# Varying a minibinder against an FMN reductase-like protein

The target is an NADPH-dependent FMN reductase-like domain-containing protein from Bacteroidota, possibly represented here by a single domain.

Target sequence: MITVISGTNRKGSECLNFAKLYADLLQKHTEEEVKLLALEQIPHDWFHAAMYSEQSPSVAALQDEYVLPADKMVFVMPEYNGSYPGSVKLFIDACSVREYSRNFQNKKAALVGIASGRAGNLRGMDHLTGVLNYLGMTVMPNKLPISSIFKLKNGNGEIADADTLKVMEAHAREFVGY

Starting binder, 75 residues: SDDAPDNPEVKAEVDKAARETLKALKEELGVSEFMLRLLRGYFKRQRKRIKTEKELRKLKRSIRRWLERLREQAR

Backbone model:
């Protein structure tokens, strides 16, 4: 199973649109189940003083369905303050209090950075690579930055830029075989 | 442990806790249908796992504290 994570808790983010597109492109090239987890869909109850001893049922339920059964993960992430969103790190921390060795260890990851600016979240993808490597993940070296994202939509608000679609599909195909 | 016998009264109490929790999440806290479906699966797994009154009390305490946090955040 491959889990695609829309890596922001911000409602209405373009990140979800890119994550949905990436998940669809993955599913075209594999018979493995592809699931989409959007961090905006969960109550933000995992951040509390006792979180390291009292995992919230909402996090446990997501971990059971989206993290534990996955053998590959894709993190699609906007650039916040020159890095990945804090909600991504908080989710990783919230999962780590239960089933630690079954969450990430010996699994594979791909990273997709999106930004309105020119950098495509290159720094955020590097920062998260260090975290995921520590947890025992192998991160695909080909990290995909997608820049100037508001210029990539057609008149219907769809991501229709031909070069972007081609690069995303090639990246997804590479990860299926990774 | 897996060698503990099933207890129908404990399983019935898990089902009751699940119904009451899901109702509060939907009606009082406005939790999405996505999360409600996911939590139904979670409670089904808890129903299978929990065999004793001690485990049931732990689940109930965890749910109570969780709902308290959600209610505080909604204020």
């Amino acid at each position: 199973m491959i889990t695609v994570i829309s890596g922001t808790n911000r409602k209405g983010s373009e990140c979800l649109n890119f994550a949905k597109l990436y998940a669809d492109l993955l599913q075209k090239h594999t018979e493995e189940e592809v699931k989409l987890l959007a961090l905006e869909q969960i109550p933000h109850d995992w951040f509390h003083a006792a979180m390291y001893s009292e995992q919230s049922p909402s996090v446990a339920a997501l971990q059971d369905e989206y993290v534990l059964p996955a053998d590959k993960m894709v993190f699609v992430m906007p650039e916040y303050n020159g890095s990945y969103p804090g909600s991504v790190k908080l989710f990783i921390d919230a999962c780590s209090v239960r089933e630690y060795s079954r969450n990430f260890q010996n699994k594979k990851a791909a990273l997709v950075g999106i930004a309105s600016g020119r950098a495509g979240n290159l720094r955020g993808m590097d920062h998260l690579t260090g975290v995921l490597n520590y947890l025992g993940m192998t991160v695909m070296p080909n990290k995909l930055p997608i820049s100037s994202i508001f210029k990539l939509k057609n008149g219907n608000g769809e991501i229709a830029d031909a070069d972007t679609l081609k690069v995303m599909e090639a990246h997804a195909r590479e990860f299926v075989g990774y | 442990s897996d060698d503990a016998p099933d207890n129908p009264e404990v399983k019935a109490e898990v089902d009751k806790a699940a119904r009451e929790t899901l109702k509060a999440l939907k009606e009082e806290l406005g939790v999405s249908e996505f999360m409600l479906r996911l939590l139904r699966g979670y409670f089904k797994r808890q129903r299978k796992r929990i065999k004793t009154e001690k485990e049931l009390r732990k689940l109930k305490r965890s749910i109570r504290r969780w709902l308290e946090r959600l209610r505080e955040q909604a204020r």

The site spans the target's loop from Ile42 to Ser56 and the helical residues on either side, including Pro57 to Tyr66. The binder faces it with helices 2 and 3. All structures here are models, and the effects on binding are computed estimates that no experiment has tested. Each round mutates the running best, initially the starting binder, and is compared with it.

## Round 1: Position 73

Q: What does tyrosine in place of Gln73, in helix 3, do?

A: It is predicted to be harmless, but brings no gain and is not kept. A hydrogen bond to the backbone of target His44 gives way to packing against that residue, apparently an even trade.

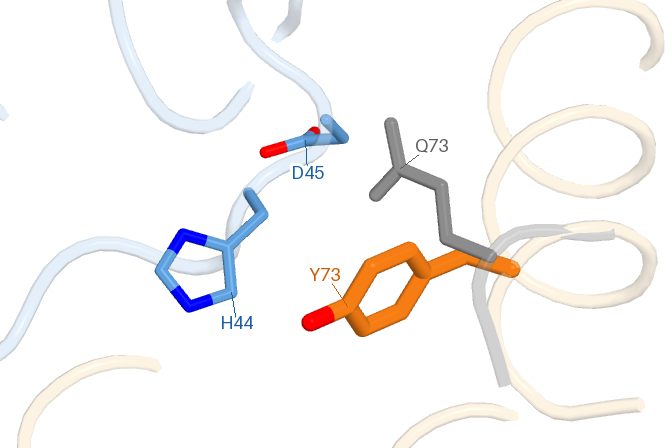
Tyrosine (orange) in place of Gln73 (gray), with target His44 and Asp45 (blue). Each close-up shows one of several predicted models, with close polar atoms joined by dashes; the description keeps to bonds found in a majority of the models.

## Round 2: Position 65

Q: How does histidine in place of Arg65, in helix 3, fare?

A: Predicted binding hardly changes, and the running best stands. Arginine forms a salt bridge with target Glu54, and histidine's hydrogen bond to the same residue may serve about as well.

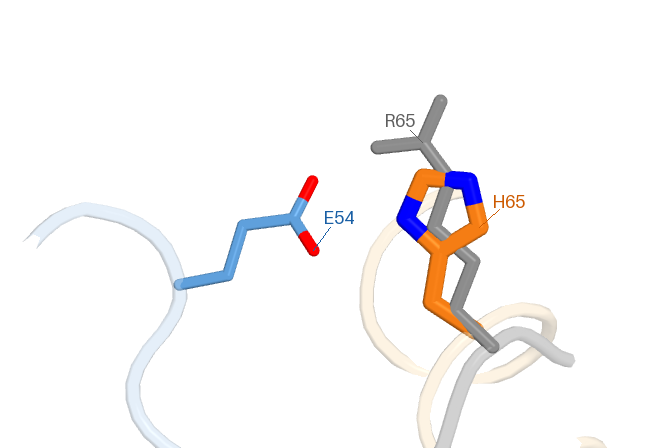
Histidine in place of Arg65, with target Glu54.

## Round 3: Position 66

Q: What follows from arginine in place of Trp66, in helix 3?

A: It is predicted to diminish binding greatly and is dropped. Tryptophan hydrogen-bonds to target Asp45 and lies against target Ser56, Pro57 and Ser58. Arginine cannot be placed reliably, so losing the broad ring is only a likely explanation.

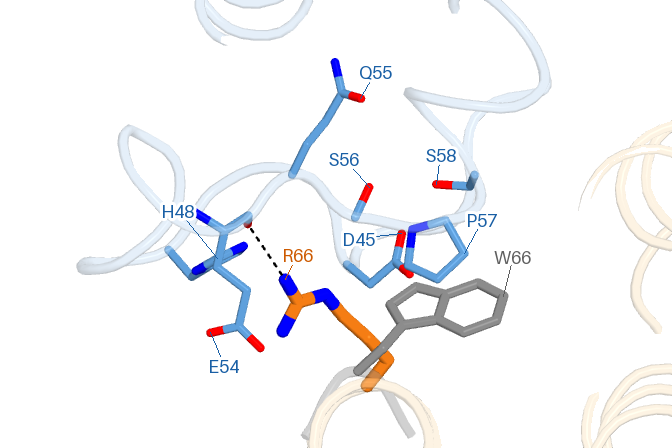
Arginine in place of Trp66, with target Asp45, Ser56, Pro57 and Ser58.

## Round 4: Positions 34 and 69

Q: What about glycine in place of Phe34 (helix 2) with histidine in place of Arg69 (helix 3)?

A: The calculation disfavors the pair. Glycine gives up phenylalanine's packing against target Gln41, Leu62 and Tyr66. Histidine still meets target His48 but lacks arginine's salt bridge to target Glu54 and hydrogen bond to target Ser56. Either mutation could be responsible.

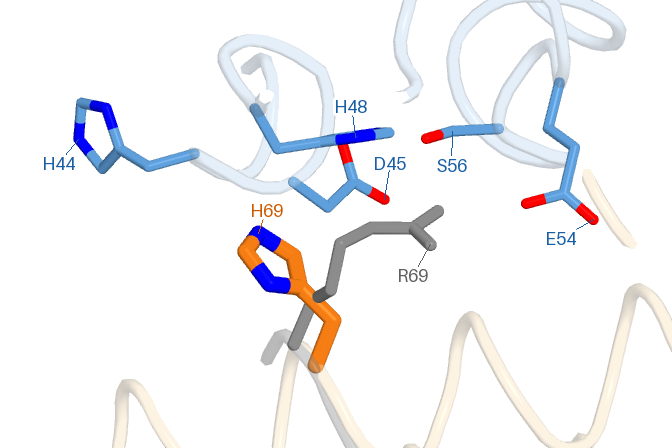
Histidine in place of Arg69, with target His48, Glu54 and Ser56.

## Round 5: Positions 35 and 39

Q: How does helix 2 take tryptophan in place of Met35 and aspartate in place of Leu39?

A: Together they are predicted to impair binding. Tryptophan keeps methionine's contacts with target Pro43 and Ser58 and adds target Gln41, Ile42 and Leu62. Aspartate trades packing on target Pro57 for a hydrogen bond to target Ser58. Binder Tyr42 and Trp66 lose some packing, suggesting that the added bulk or charge unsettles the fit.

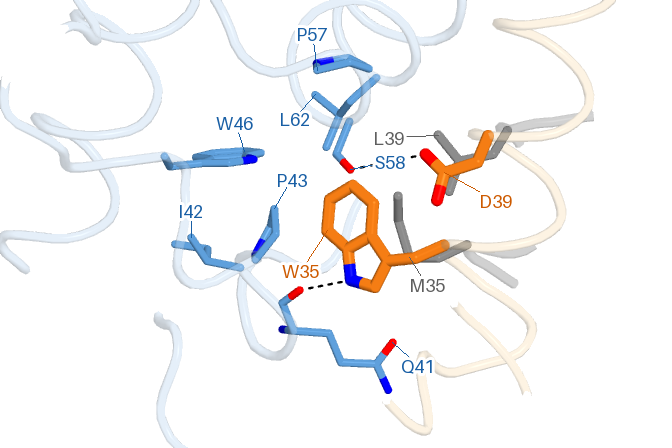
Tryptophan in place of Met35 and aspartate in place of Leu39, with target Gln41, Pro43, Pro57 and Ser58.

## Round 6: Position 38

Q: What happens with valine in place of Leu38, in helix 2?

A: It is predicted to boost binding and joins the running best. Leucine touches target Leu62 and Glu65, whereas valine sits against target Ala61 and Leu62. Binder Arg37 gains a salt bridge to target Glu65 and a hydrogen bond to target Tyr66, perhaps because its smaller neighbor leaves room.

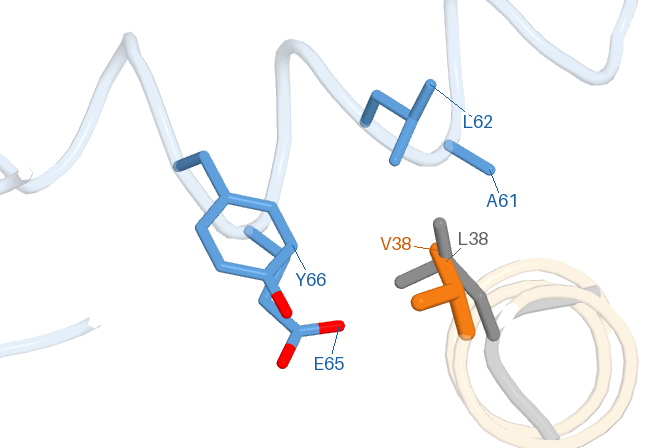
Valine in place of Leu38, with target Ala61, Leu62 and Glu65.

## Round 7: Position 62

Q: What comes of tryptophan in place of Ser62, in helix 3?

A: The two are about level by the score, so serine stays. Serine only grazes the target, while tryptophan covers target Glu54 through Pro57 and hydrogen-bonds to the Gln55 backbone there. However, binder Arg45 loses its salt bridge to target Asp64, which may offset the gain.

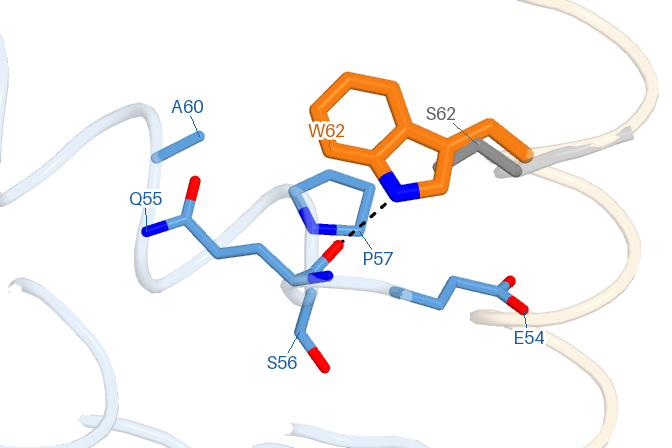
Tryptophan in place of Ser62, with target Glu54 through Pro57 and Ala60.

## Round 8: Positions 35 and 73

Q: What do glutamate in place of Met35 and alanine in place of Gln73 do together?

A: This variant is far inferior by the score. Glutamate retains contact with target Pro43 but not Ser58 or Leu62. Alanine loses glutamine's hold on target His44 and Asp45. This round alone cannot apportion the cost.

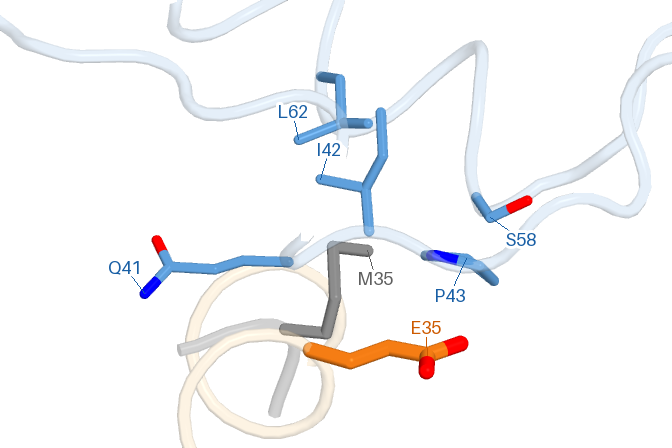
Glutamate in place of Met35, with target Pro43, Ser58 and Leu62.

## Round 9: Position 66

Q: How does histidine in place of Trp66 compare?

A: It is predicted to be harmful. Histidine preserves the hydrogen bond to target Asp45 and packing on target Pro57, but misses target Ser58. The larger ring seems to matter beyond its hydrogen bond.

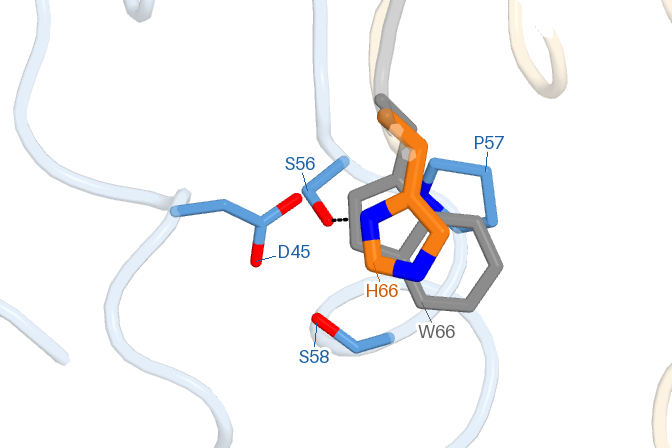
Histidine in place of Trp66, with target Asp45, Pro57 and Ser58.

## Round 10: Position 39

Q: What does methionine in place of Leu39 do?

A: The calculation favors it, and it is carried forward. In the running best, leucine only brushes target Pro57. Methionine settles against that ring, plausibly because its unbranched, nonpolar chain reaches farther. Binder Arg45 also gains a hydrogen bond to the backbone of target Ala61.

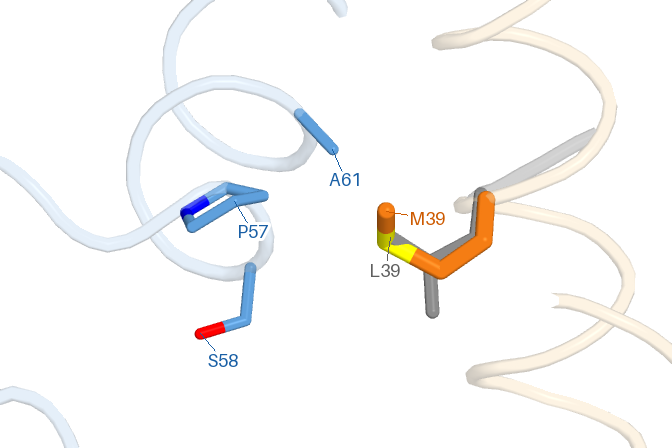
Methionine in place of Leu39, with target Pro57, Ser58 and Ala61.

## Round 11: Position 35

Q: What about glutamate in place of Met35 by itself?

A: It is predicted to diminish binding. Contacts with target Ser58 and Leu62 again disappear, leaving target Pro43. A charged group probably suits this largely nonpolar patch poorly. The steeper drop in round 8 hints that alanine at 73 also has a cost, although the backgrounds differ.

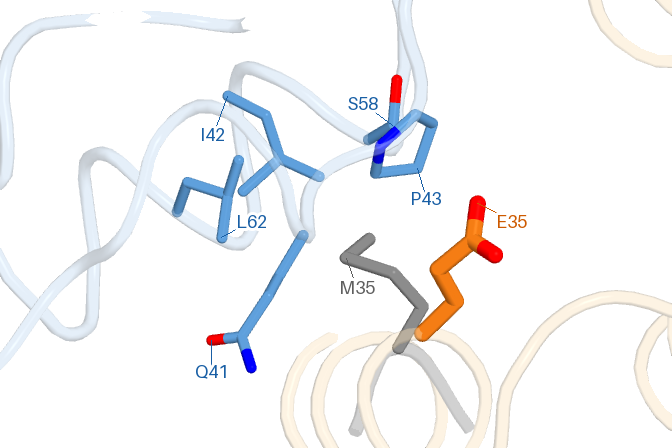
Glutamate in place of Met35, with target Pro43, Ser58 and Leu62.

## Round 12: Positions 37 and 73

Q: How do glutamate in place of Arg37 (helix 2) and histidine in place of Gln73 fare?

A: They are strongly disfavored by the calculation. Arginine's bonds to target Glu65 and Tyr66 vanish, and the new negative charge may be repelled by that Glu65. Histidine loses glutamine's contact with target Asp45, so both mutations may contribute.

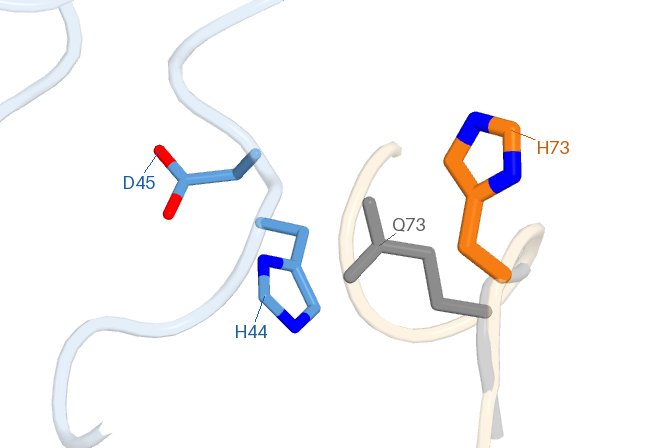
Histidine in place of Gln73, with target His44 and Asp45.

## Round 13: Positions 31 and 50

Q: What follows from methionine in place of Val31 and valine in place of Ile50, both in loops?

A: The pair is predicted to be helpful, and both enter the running best. Methionine reaches target Pro43, where valine has no lasting contact, while position 50 has none before or after. Binder Arg49 gains a salt bridge to target Asp64, though it also nears the like-charged target Arg98. The added packing is a plausible cause, but neither mutation is tested alone.

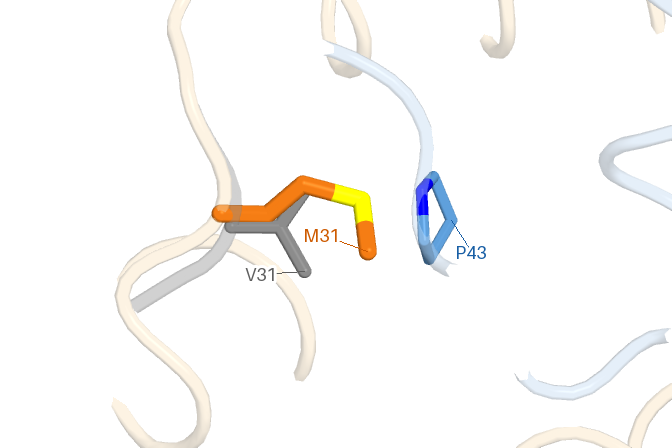
Methionine in place of Val31, with target Pro43.

## Round 14: Position 42

Q: What happens with tryptophan in place of Tyr42, in helix 2?

A: The calculation has no clear preference, and tyrosine remains. Either ring rests on target Pro57 and Ala61. Binder Arg49 loses both its salt bridge to target Asp64 and its proximity to target Arg98, changes that may cancel.

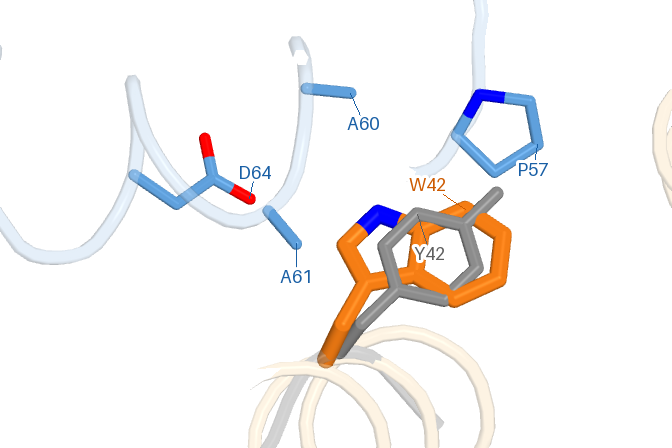
Tryptophan in place of Tyr42, with target Pro57, Ala60, Ala61 and Asp64.

## Round 15: Positions 38 and 45

Q: What comes of leucine in place of Val38 with isoleucine in place of Arg45, both in helix 2?

A: The result is inferior by the score. Leucine, like valine, touches target Ala61 and Leu62, but reverses round 6, and binder Met31 and Met35 lose some packing. Isoleucine still touches target Asp64 but cannot form arginine's salt bridge there or its hydrogen bond to target Ala61. Both mutations may play a part.

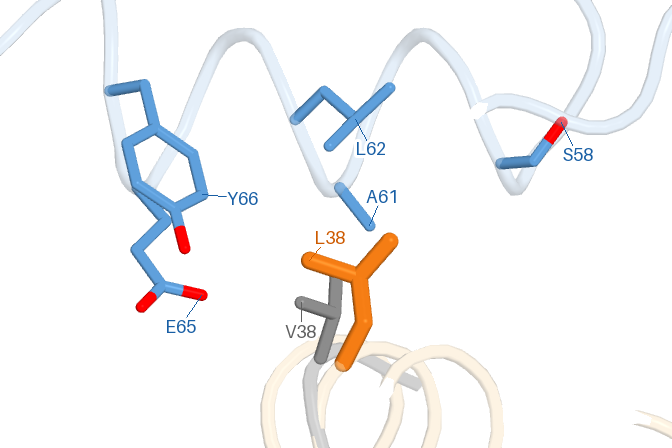
Leucine in place of Val38, with target Ala61, Leu62 and Glu65.

## Round 16: Positions 34 and 66

Q: What do leucine in place of Phe34 and tyrosine in place of Trp66 do together?

A: They are predicted to impair binding severely. Leucine keeps target Gln41 but loses target Leu37, Leu62 and Tyr66. The new tyrosine retains tryptophan's packing partners, while its hydrogen bond goes to target Ser58 instead of Asp45. Reduced nonpolar surface at either position could explain the drop.

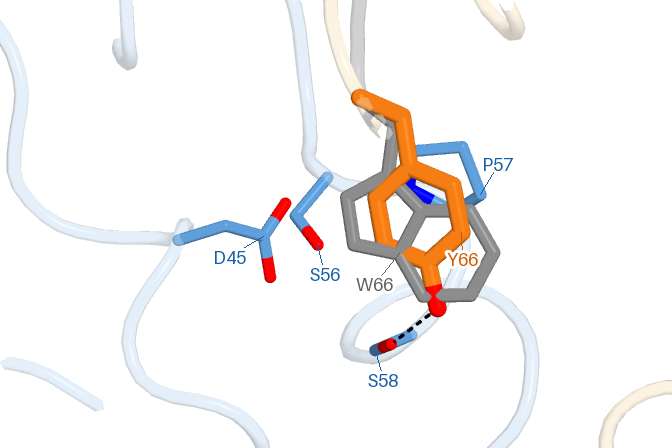
Tyrosine in place of Trp66, with target Asp45, Pro57 and Ser58.

## The overall best

The round 13 design, carrying Met31, Val38, Met39 and Val50, is far superior to the start by the score, and its interface is modeled with confidence.

Final sequence: SDDAPDNPEVKAEVDKAARETLKALKEELGMSEFMLRVMRGYFKRQRKRVKTEKELRKLKRSIRRWLERLREQAR

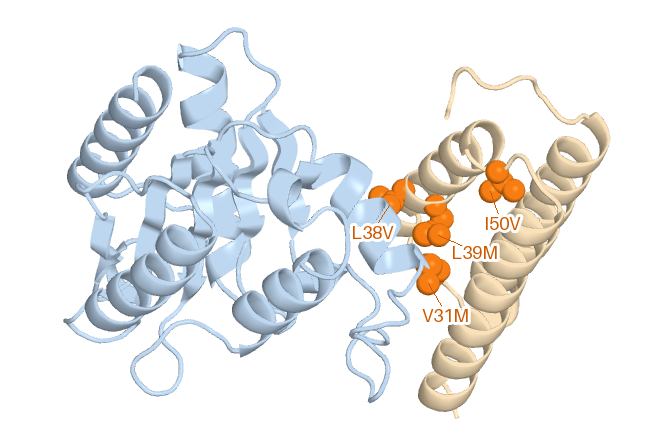
The final complex, with the target pale blue, the binder pale orange and side chains that differ from the start as orange spheres.

## What this target wants

The predictions favor a nonpolar center. Tryptophan at binder position 66 spans target Asp45, Pro57 and Ser58, methionine at 35 covers target Pro43 and Leu62, compact valine at 38 fits target Ala61 and Leu62, and methionine at 39 reaches target Pro57. Tyrosine or tryptophan serves at 42. Phenylalanine at 34 and methionine at 31 also appear favored, on evidence from paired mutations only.

Around that center, paired mutations suggest a preference for arginines at binder positions 37 and 45, facing target Glu65 and Asp64, and at 69, beside the target's loop. Position 65 accepts arginine or histidine, and 73 glutamine or tyrosine.

The predictions argue against arginine or histidine at 66, glutamate at 35, and probably acidic residues at 37 and 39. Extra bulk, as at 62, brings no predicted gain when existing contacts are lost with it.